# Single replacements in an antibody Fv against a Coriobacteriia oxidoreductase

The target is an oxidoreductase from Coriobacteriia.

Target sequence: MGYLGILVDVDYCTGCEACVLACQQEHGYTEREFGLKITKLGPLHIDEAKKDYQYDFIPQFTKWCDLCEERVGKGKQPTCVQHCQAQCLDWGRVEDLAKKVDREKQMIVAVKQA

Starting Fv, numbered sequentially along each chain: VH: EVQLVESGGGLVQPGGSLRLSCAASGFTISDVYMHWVRQAPGKGLEWVASIDPKDGDTYYADSVKGRFTISADTSKNTAYLQMNSLRAEDTAVYYCARTEKLGGTELDYWGQGTLVTVSS VL: DIQMTQSPSSLSASVGDRVTITCRASQSDSYRVAWYQQKPGKAPKLLIYSTDNLHSGVPSRFSGSRSGTDFTLTISSLQPEDFATYYCQQLYDYLFTFGQGTKVEIK

Predicted complex (target, then binder):
């Protein structure tokens, strides 16, 4: 047994929040309940001379997230993964996701023990 | 070691009944989904039925609805397929298989199968 | 109708050849496909789960991929032990659907 989780490719997230709304609609959450929220990091000025800065939108998962257990049982992907316009989310066993990491600022969050 | 062992296959006349068993070891069947998949001689794989042994929820292929019943006895760690009103087209090797809950949509372990022949 | 349309139904190939087998899912939101290998007289054996993850012990010459509703199994360099029948499978709305199978034969 291990953990199930989400792989986030931070470089590709645009902050559109389609995933936040899809999650609320899927689960019937109120306006104050969120399976995930988008946070901002920066802008950070890493190297002014090289115009190297960092400004990221980062999906963060809450205790309400259940990895869409019901959808997955029906053979569908989590609603946030399906509705990410930037295709910056993937899901699965944490050990499988780790094999897919191939660039900087990819993050894995463990959500649920399998 | 995960094992699935099917039994109960044999020769039966059309309209007859047969009950298959799938004895599981190395895991607890209430932690997984259990399935029956059949393969007619020289043909492909056809899903038959599935059960969540914990909840008793069941699902059937259209070809067997109303004739076949999947069940489970968690105290014996065994799944069953009751086959009624058998027809010649039900002749197949019947495999038992499992799927892990949450995150799994694949049949990761299979038994070796039991042959059911429906012939007059 | 939930369907997996597998092609080709058979192919002949030589050791060392690159082989591709395709399954097309009827539902546009299908995401996860499994691939199985079956040798005569034996139960099917899981090769690929969740579209592109190799099952434990499966050689790296096997790979899976997806483009829209098309799912592909690739064997990069066919070996003698790879001559078998291959099936794709999806789970959708609690229903399991298999492709028709692809028999890979020695040329």
């Amino acid at each position: 047994m291990g953990y199930l989780g989400i792989l986030v490719d931070v470089d590709y997230c645009t902050g559109c929040e389609a995933c936040v709304l899809a999650c609320q609609q899927e689960h019937g959450y109120t306006e104050r309940e969120f399976g995930l929220k988008i946070t901002k990091l920066g802008p950070l000025h890493i190297d002014e001379a090289k115009k190297d800065y960092q400004y990221d939108f980062i999906p963060q998962f809450t205790k309400w997230c259940d990895l869409c257990e019901e959808r997955v049982g029906k053979g569908k992907q989590p609603t946030c993964v399906q509705h990410c316009q930037a295709q910056c989310l993937d899901w699965g066993r944490v050990e499988d996701l780790a094999k897919k990491v191939d660039r900087e600022k990819q993050m894995i969050v463990a959500v649920k023990q399998a | 070691e995960v094992q699935l062992v099917e039994s109960g296959g044999g020769l039966v006349q059309p309209g007859g009944s047969l009950r298959l068993s799938c004895a599981a070891s190395g895991f607890t069947i209430s932690d997984v989904y259990m399935h029956w998949v059949r393969q007619a001689p020289g043909k492909g794989l056809e899903w038959v039925a599935s059960i969540d042994p914990k909840d008793g929820d069941t699902y059937y292929a259209d070809s067997v609805k109303g004739r076949f019943t999947i069940s489970a006895d968690t105290s014996k760690n065994t799944a069953y397929l009751q086959m009624n009103s058998l027809r010649a087209e039900d002749t197949a090797v019947y495999y038992c298989a499992r799927t892990e809950k949450l995150g799994g949509t694949e049949l990761d372990y299979w038994g070796q199968g039991t042959l059911v022949t429906v012939s007059s | 109708d939930i369907q997996m349309t597998q092609s080709p139904s058979s192919l002949s190939a030589s050791v060392g050849d690159r082989v591709t087998i395709t399954c097309r899912a009827s539902q546009s939101d299908s995401y996860r496909v499994a691939w199985y290998q079956q040798k005569p007289g034996k139960a099917p054996k899981l090769l690929i789960y969740s579209t592109d993850n190799l099952h434990s012990g499966v050689p790296s010459r096997f790979s899976g991929s997806r483009s829209g509703t098309d799912f592909t199994l690739t064997i990069s360099s066919l070996q003698p032990e790879d001559f078998a029948t291959y099936y794709c499978q999806q789970l959708y709305d609690y229903l399991f659907t298999f492709g028709q199978g692809t028999k890979v034969e020695i040329k």

All structures and binding outcomes here come from computation, and none has been tested by experiment.

## 1. Light L91Q

Light L91Q leaves predicted binding about where it was. In the parent, meaning the best design so far, this CDR-L3 leucine only grazes the target loop G73, K74 and G75. Glutamine adds a hydrogen bond to the backbone of target G73, but light R32 loses its bond to the backbone of target W91. The gain and loss may cancel, and the starting design remains the parent.

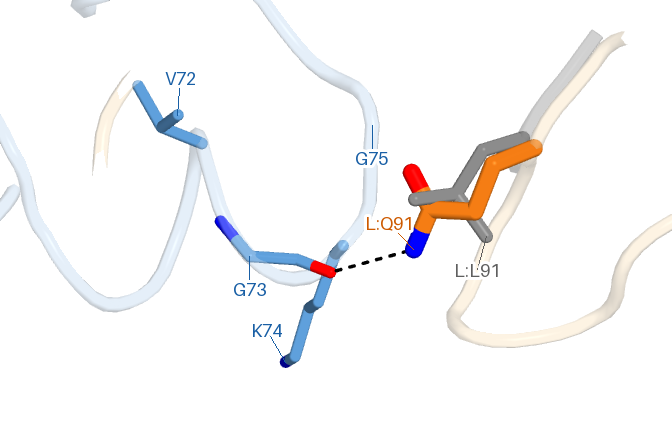
Light L91Q beside target V72 to G75, with the old side chain gray, the new one orange and target residues blue. The close-ups each come from a single predicted structure, whose polar contacts are dashed; the text follows the consensus of the predictions, so the two can differ.

## 2. Light N53T

Light N53T gives a poorer predicted binder and is dropped. The CDR-L2 asparagine rests against target D96. Threonine branches closer to the backbone and may fit less well there, but the candidate has no reliable pose in which to check that.

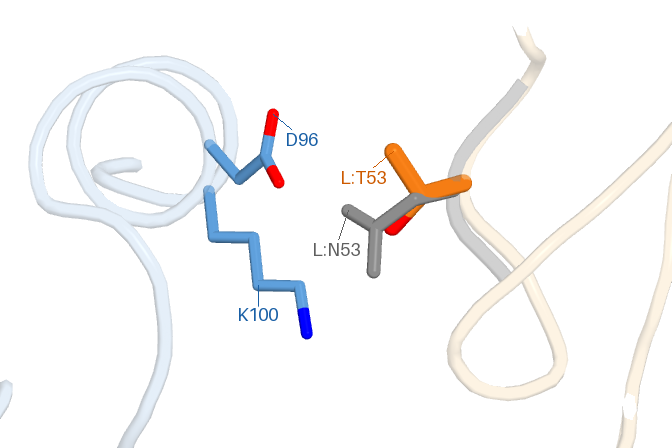
Light N53T with target D96 and K100.

## 3. Light Y94F

With light Y94F, the Fv is predicted to bind more weakly, so tyrosine stays. This CDR-L3 residue lies against target G73 and K74. Phenylalanine removes only the hydroxyl, which suggests that the polar tip matters. The parent's contacts do not show why, and the candidate's placement is uncertain.

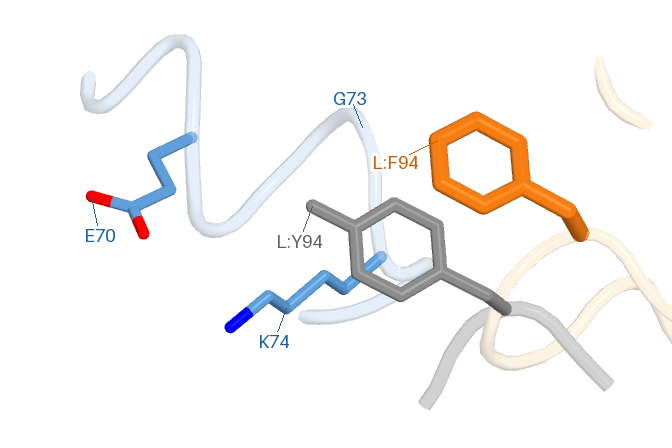
Light Y94F with target E70, G73 and K74.

## 4. Light Y31G

Light Y31G is predicted to be helpful, and this candidate becomes the parent. The CDR-L1 tyrosine packs against target Q77. Glycine gives up that contact and forms a backbone-to-backbone hydrogen bond with target G75. Removing the ring, together with glycine's conformational freedom, probably lets the two main chains come close enough to pair.

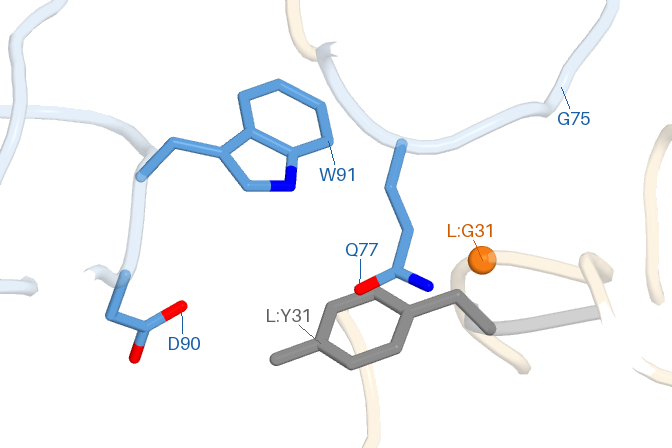
Light Y31G with target G75, Q77, D90 and W91.

## 5. Light S30N

The light S30N candidate is a poorer predicted binder than its parent. Serine, in CDR-L1, only brushes target G75 and Q77, whereas asparagine hydrogen-bonds to the G75 backbone. However, light G31 loses its own bond to that residue, and the salt bridge between light D52 and target K100 disappears. The new bond seems to cost more than it brings, and serine is retained.

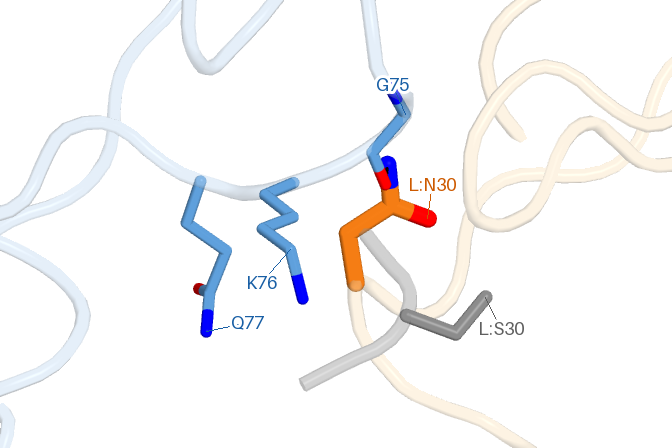
Light S30N with target G75, K76 and Q77.

## 6. Light D29N

Light D29N is predicted to be harmful and is not kept. The CDR-L1 aspartate makes marginal contact with target K76, Q77 and Q82, while asparagine holds no consistent contact. Light L91 gains packing against target K74, but the bond from light G31 to target G75 is lost. A negative charge near target K76 may help position this binder loop even without close contact.

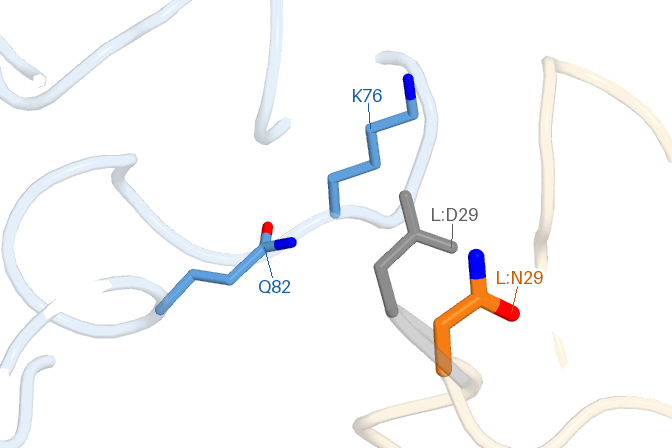
Light D29N with target K76 and Q82.

## 7. Light N53R

Light N53R is predicted to bind far more weakly, so the parent stands. Asparagine packs against target D96, and the arginine candidate cannot be placed with confidence. Arginine might look like a natural partner for aspartate, but target K99 and K100 are also nearby and could repel it. Since neutral threonine loses too, a need for asparagine's size and shape is the broader explanation.

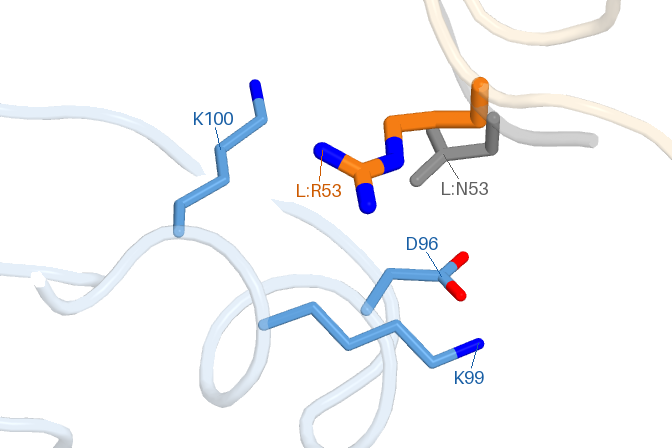
Light N53R with target D96, K99 and K100.

## 8. Light L91I

Light L91I is predicted to be harmless but brings no gain, and leucine stays. In this parent leucine packs against target G75, while isoleucine only skims G73 to G75. Neither side chain can hydrogen-bond to this glycine-rich stretch, and the small change in packing appears to matter little.

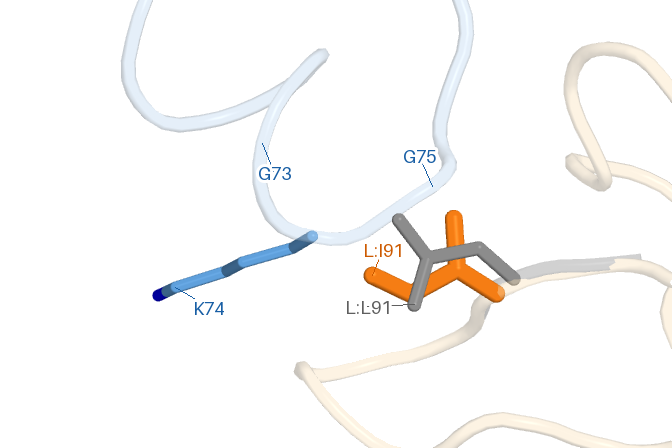
Light L91I with target G73, K74 and G75.

## 9. Light R32K

Light R32K makes a better predicted binder and is carried forward alongside light Y31G. At this CDR-L1 position, both residues form a salt bridge with target D90, hydrogen-bond to the backbone of target W91 and pack against that tryptophan. Both also sit near the like charge of target K100.

The differences appear in CDR-H3, where heavy L102 leaves target K112, packs against target G2 and R93, and makes a hydrogen bond from its backbone to R93. The smaller lysine may let the Fv settle differently, though its own contacts do not explain the gain.

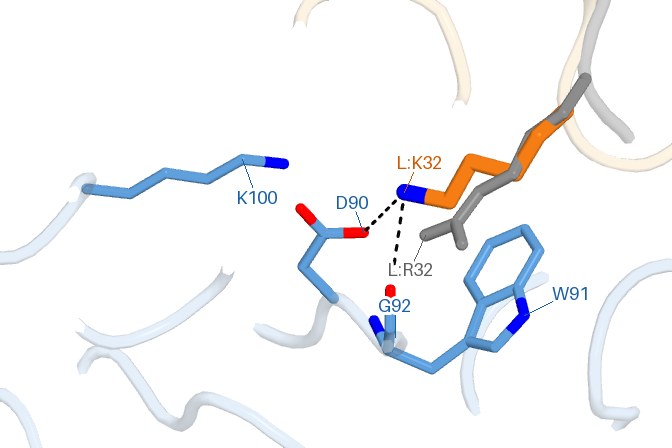
Light R32K with target D90, W91, G92 and K100.

## 10. Light S28D

Light S28D is predicted to be very harmful and is discarded. The backbone of this CDR-L1 serine hydrogen-bonds to target Q77. With aspartate that bond is gone, leaving only a glancing contact with target Q82. The larger, charged side chain may shift the loop, which is one way a replacement can break a main-chain bond.

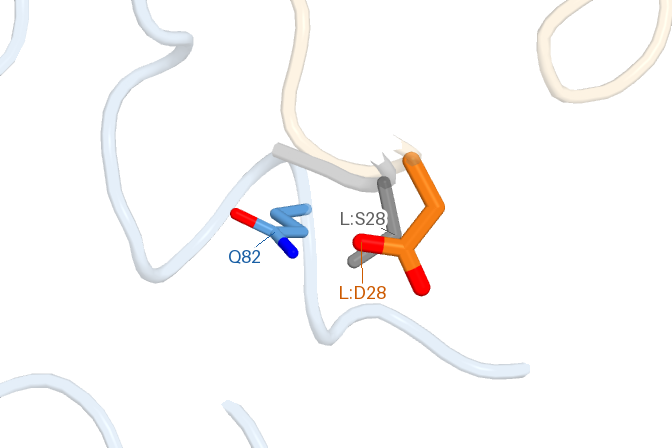
Light S28D with target Q82.

## 11. Light G31D

Light G31D yields a far poorer predicted binder, so glycine remains. Aspartate packs against target K76, Q77 and W91 and hydrogen-bonds to W91, while light Y94 gains packing against target G73. However, the backbone pairing with target G75 is lost, and heavy L102 returns to target K112, giving up G2 and R93.

Glycine has now outperformed both tyrosine and aspartate. The likely reason is that a side chain here obstructs close backbone approach, however many contacts it makes itself.

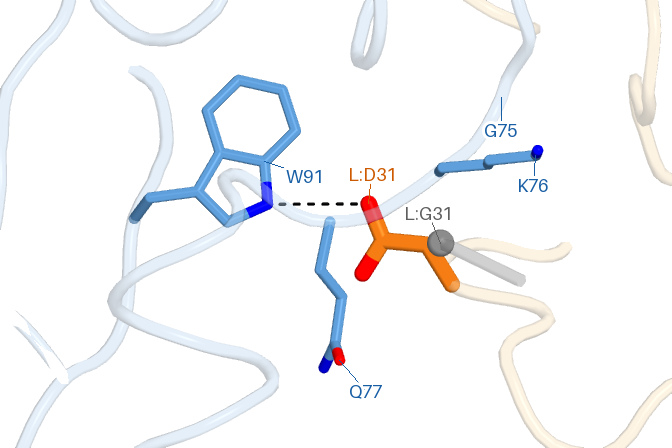
Light G31D with target G75, K76, Q77 and W91.

## 12. Heavy E106L

Predicted binding is essentially unchanged by heavy E106L, which is not adopted. The CDR-H3 glutamate forms a salt bridge with target R93, and leucine finds no lasting contact. Elsewhere, the light S30 backbone gains a hydrogen bond to target Q77, and heavy L102 loses target G2. The salt bridge seems dispensable, or else the new bond offsets its loss.

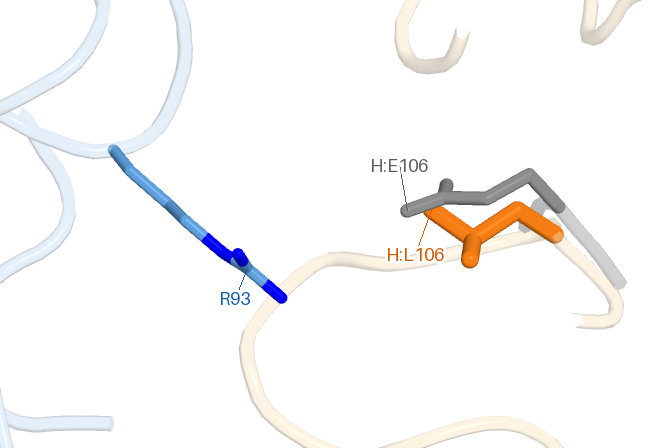
Heavy E106L with target R93.

## 13. Light L91Q

On a parent carrying light Y31G + R32K, light L91Q is predicted to bind more tightly and is kept. As before, glutamine turns a faint contact into a hydrogen bond with the backbone of target G73. This time light position 32 keeps its bond to target W91. The light S30 backbone also gains a bond to target Q77, and light D93 gains a salt bridge with target K76, although heavy L102 loses packing against target G2 and L4.

The same replacement was neutral in candidate 1, so its value appears to depend on the CDR-L1 changes. These candidates do not separate which of the two enables it.

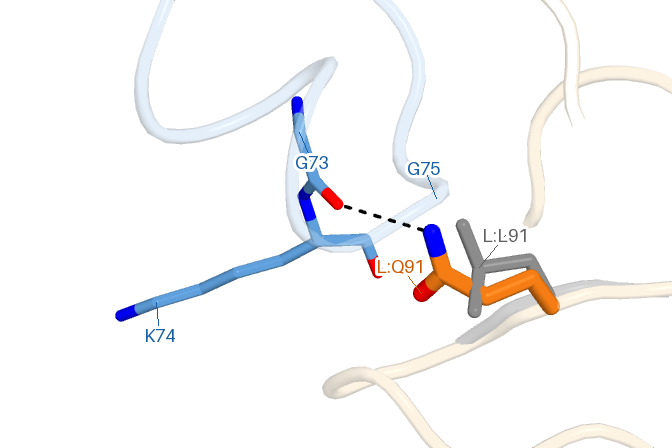
Light L91Q with target G73, K74 and G75.

## 14. Light D29R

The light D29R candidate is predicted to bind much more weakly and is set aside. In this parent, aspartate packs against target K76 and pairs backbone to backbone with target Q77. Arginine gives no dependable pose, but it would bring positive charge near target R71 and K76. Together with light D29N, this suggests that the site favors a negative charge.

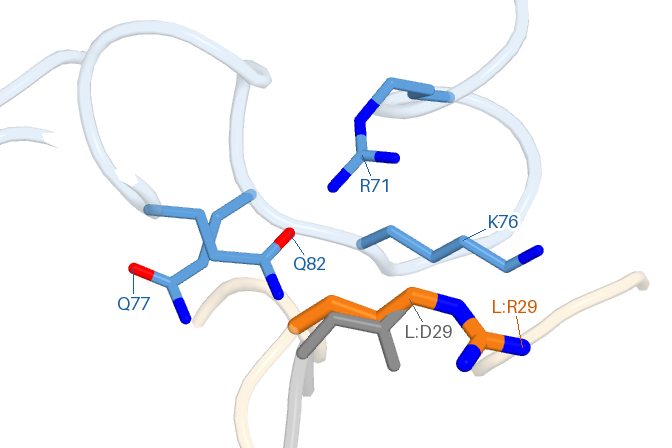
Light D29R laid onto the parent's pose, with target R71, K76, Q77 and Q82.

## 15. Light Y49F

Light Y49F is predicted to be strongly harmful, and tyrosine is retained. This framework residue both packs against target D96 and hydrogen-bonds to it. Phenylalanine keeps the packing but lacks the hydroxyl for the bond. Light N53 also loses contact with target D96, and the salt bridge from light D93 to target K76 breaks, so the hydroxyl may help seat the wider interface.

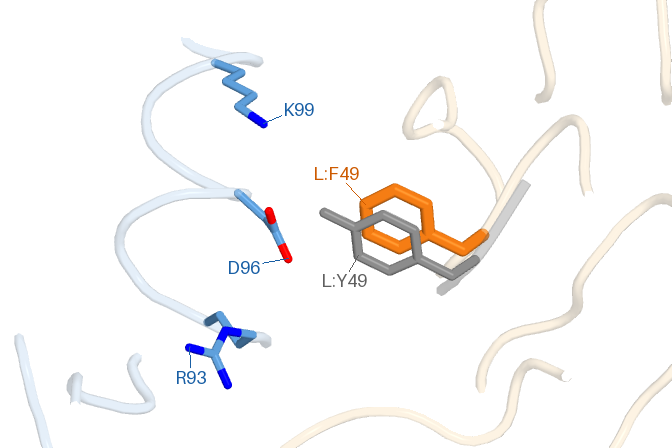
Light Y49F with target R93, D96 and K99.

## The final design and what the target favors

The best design is candidate 13, light Y31G + R32K + L91Q, a far better predicted binder than the start, with a confidently modelled interface.

Final Fv: VH: EVQLVESGGGLVQPGGSLRLSCAASGFTISDVYMHWVRQAPGKGLEWVASIDPKDGDTYYADSVKGRFTISADTSKNTAYLQMNSLRAEDTAVYYCARTEKLGGTELDYWGQGTLVTVSS VL: DIQMTQSPSSLSASVGDRVTITCRASQSDSGKVAWYQQKPGKAPKLLIYSTDNLHSGVPSRFSGSRSGTDFTLTISSLQPEDFATYYCQQQYDYLFTFGQGTKVEIK

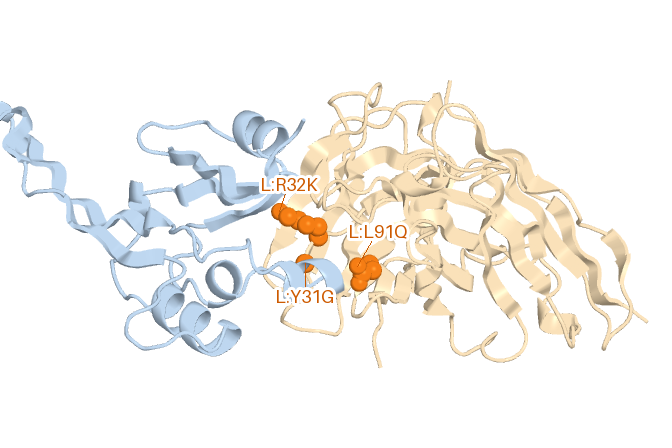
The final complex, with the target pale blue, the binder pale orange and side chains that differ from the start as orange spheres.

The predictions favor an interface carried mainly by the light chain, hydrogen-bonded along the target loop from G73 to Q77. That calls for glycine at light 31 to approach target G75 and, with light G31 and K32 in place, glutamine at light 91 to reach target G73. Light D29 and D93 supply negative charge around target K76, while serine is preferred at light 28 and 30, and tyrosine at light 94, over the alternatives tried.

On the neighboring surface, the predictions favor lysine at light 32 against target D90 and W91. Target D96 is best served by the light Y49 hydroxyl and asparagine at light 53, and light D52 pairs with target K100. Heavy L102 packs against target R93, whereas the charge at heavy 106 appears optional.

The changes to avoid, by these predictions, are adding bulk at light 28, 30 or 31, neutralizing or reversing the charge at light 29, putting threonine or arginine at light 53, and removing the hydroxyl from light Y49 or Y94. New side-chain contacts are a poor trade here when they displace the backbone pairing with target G75.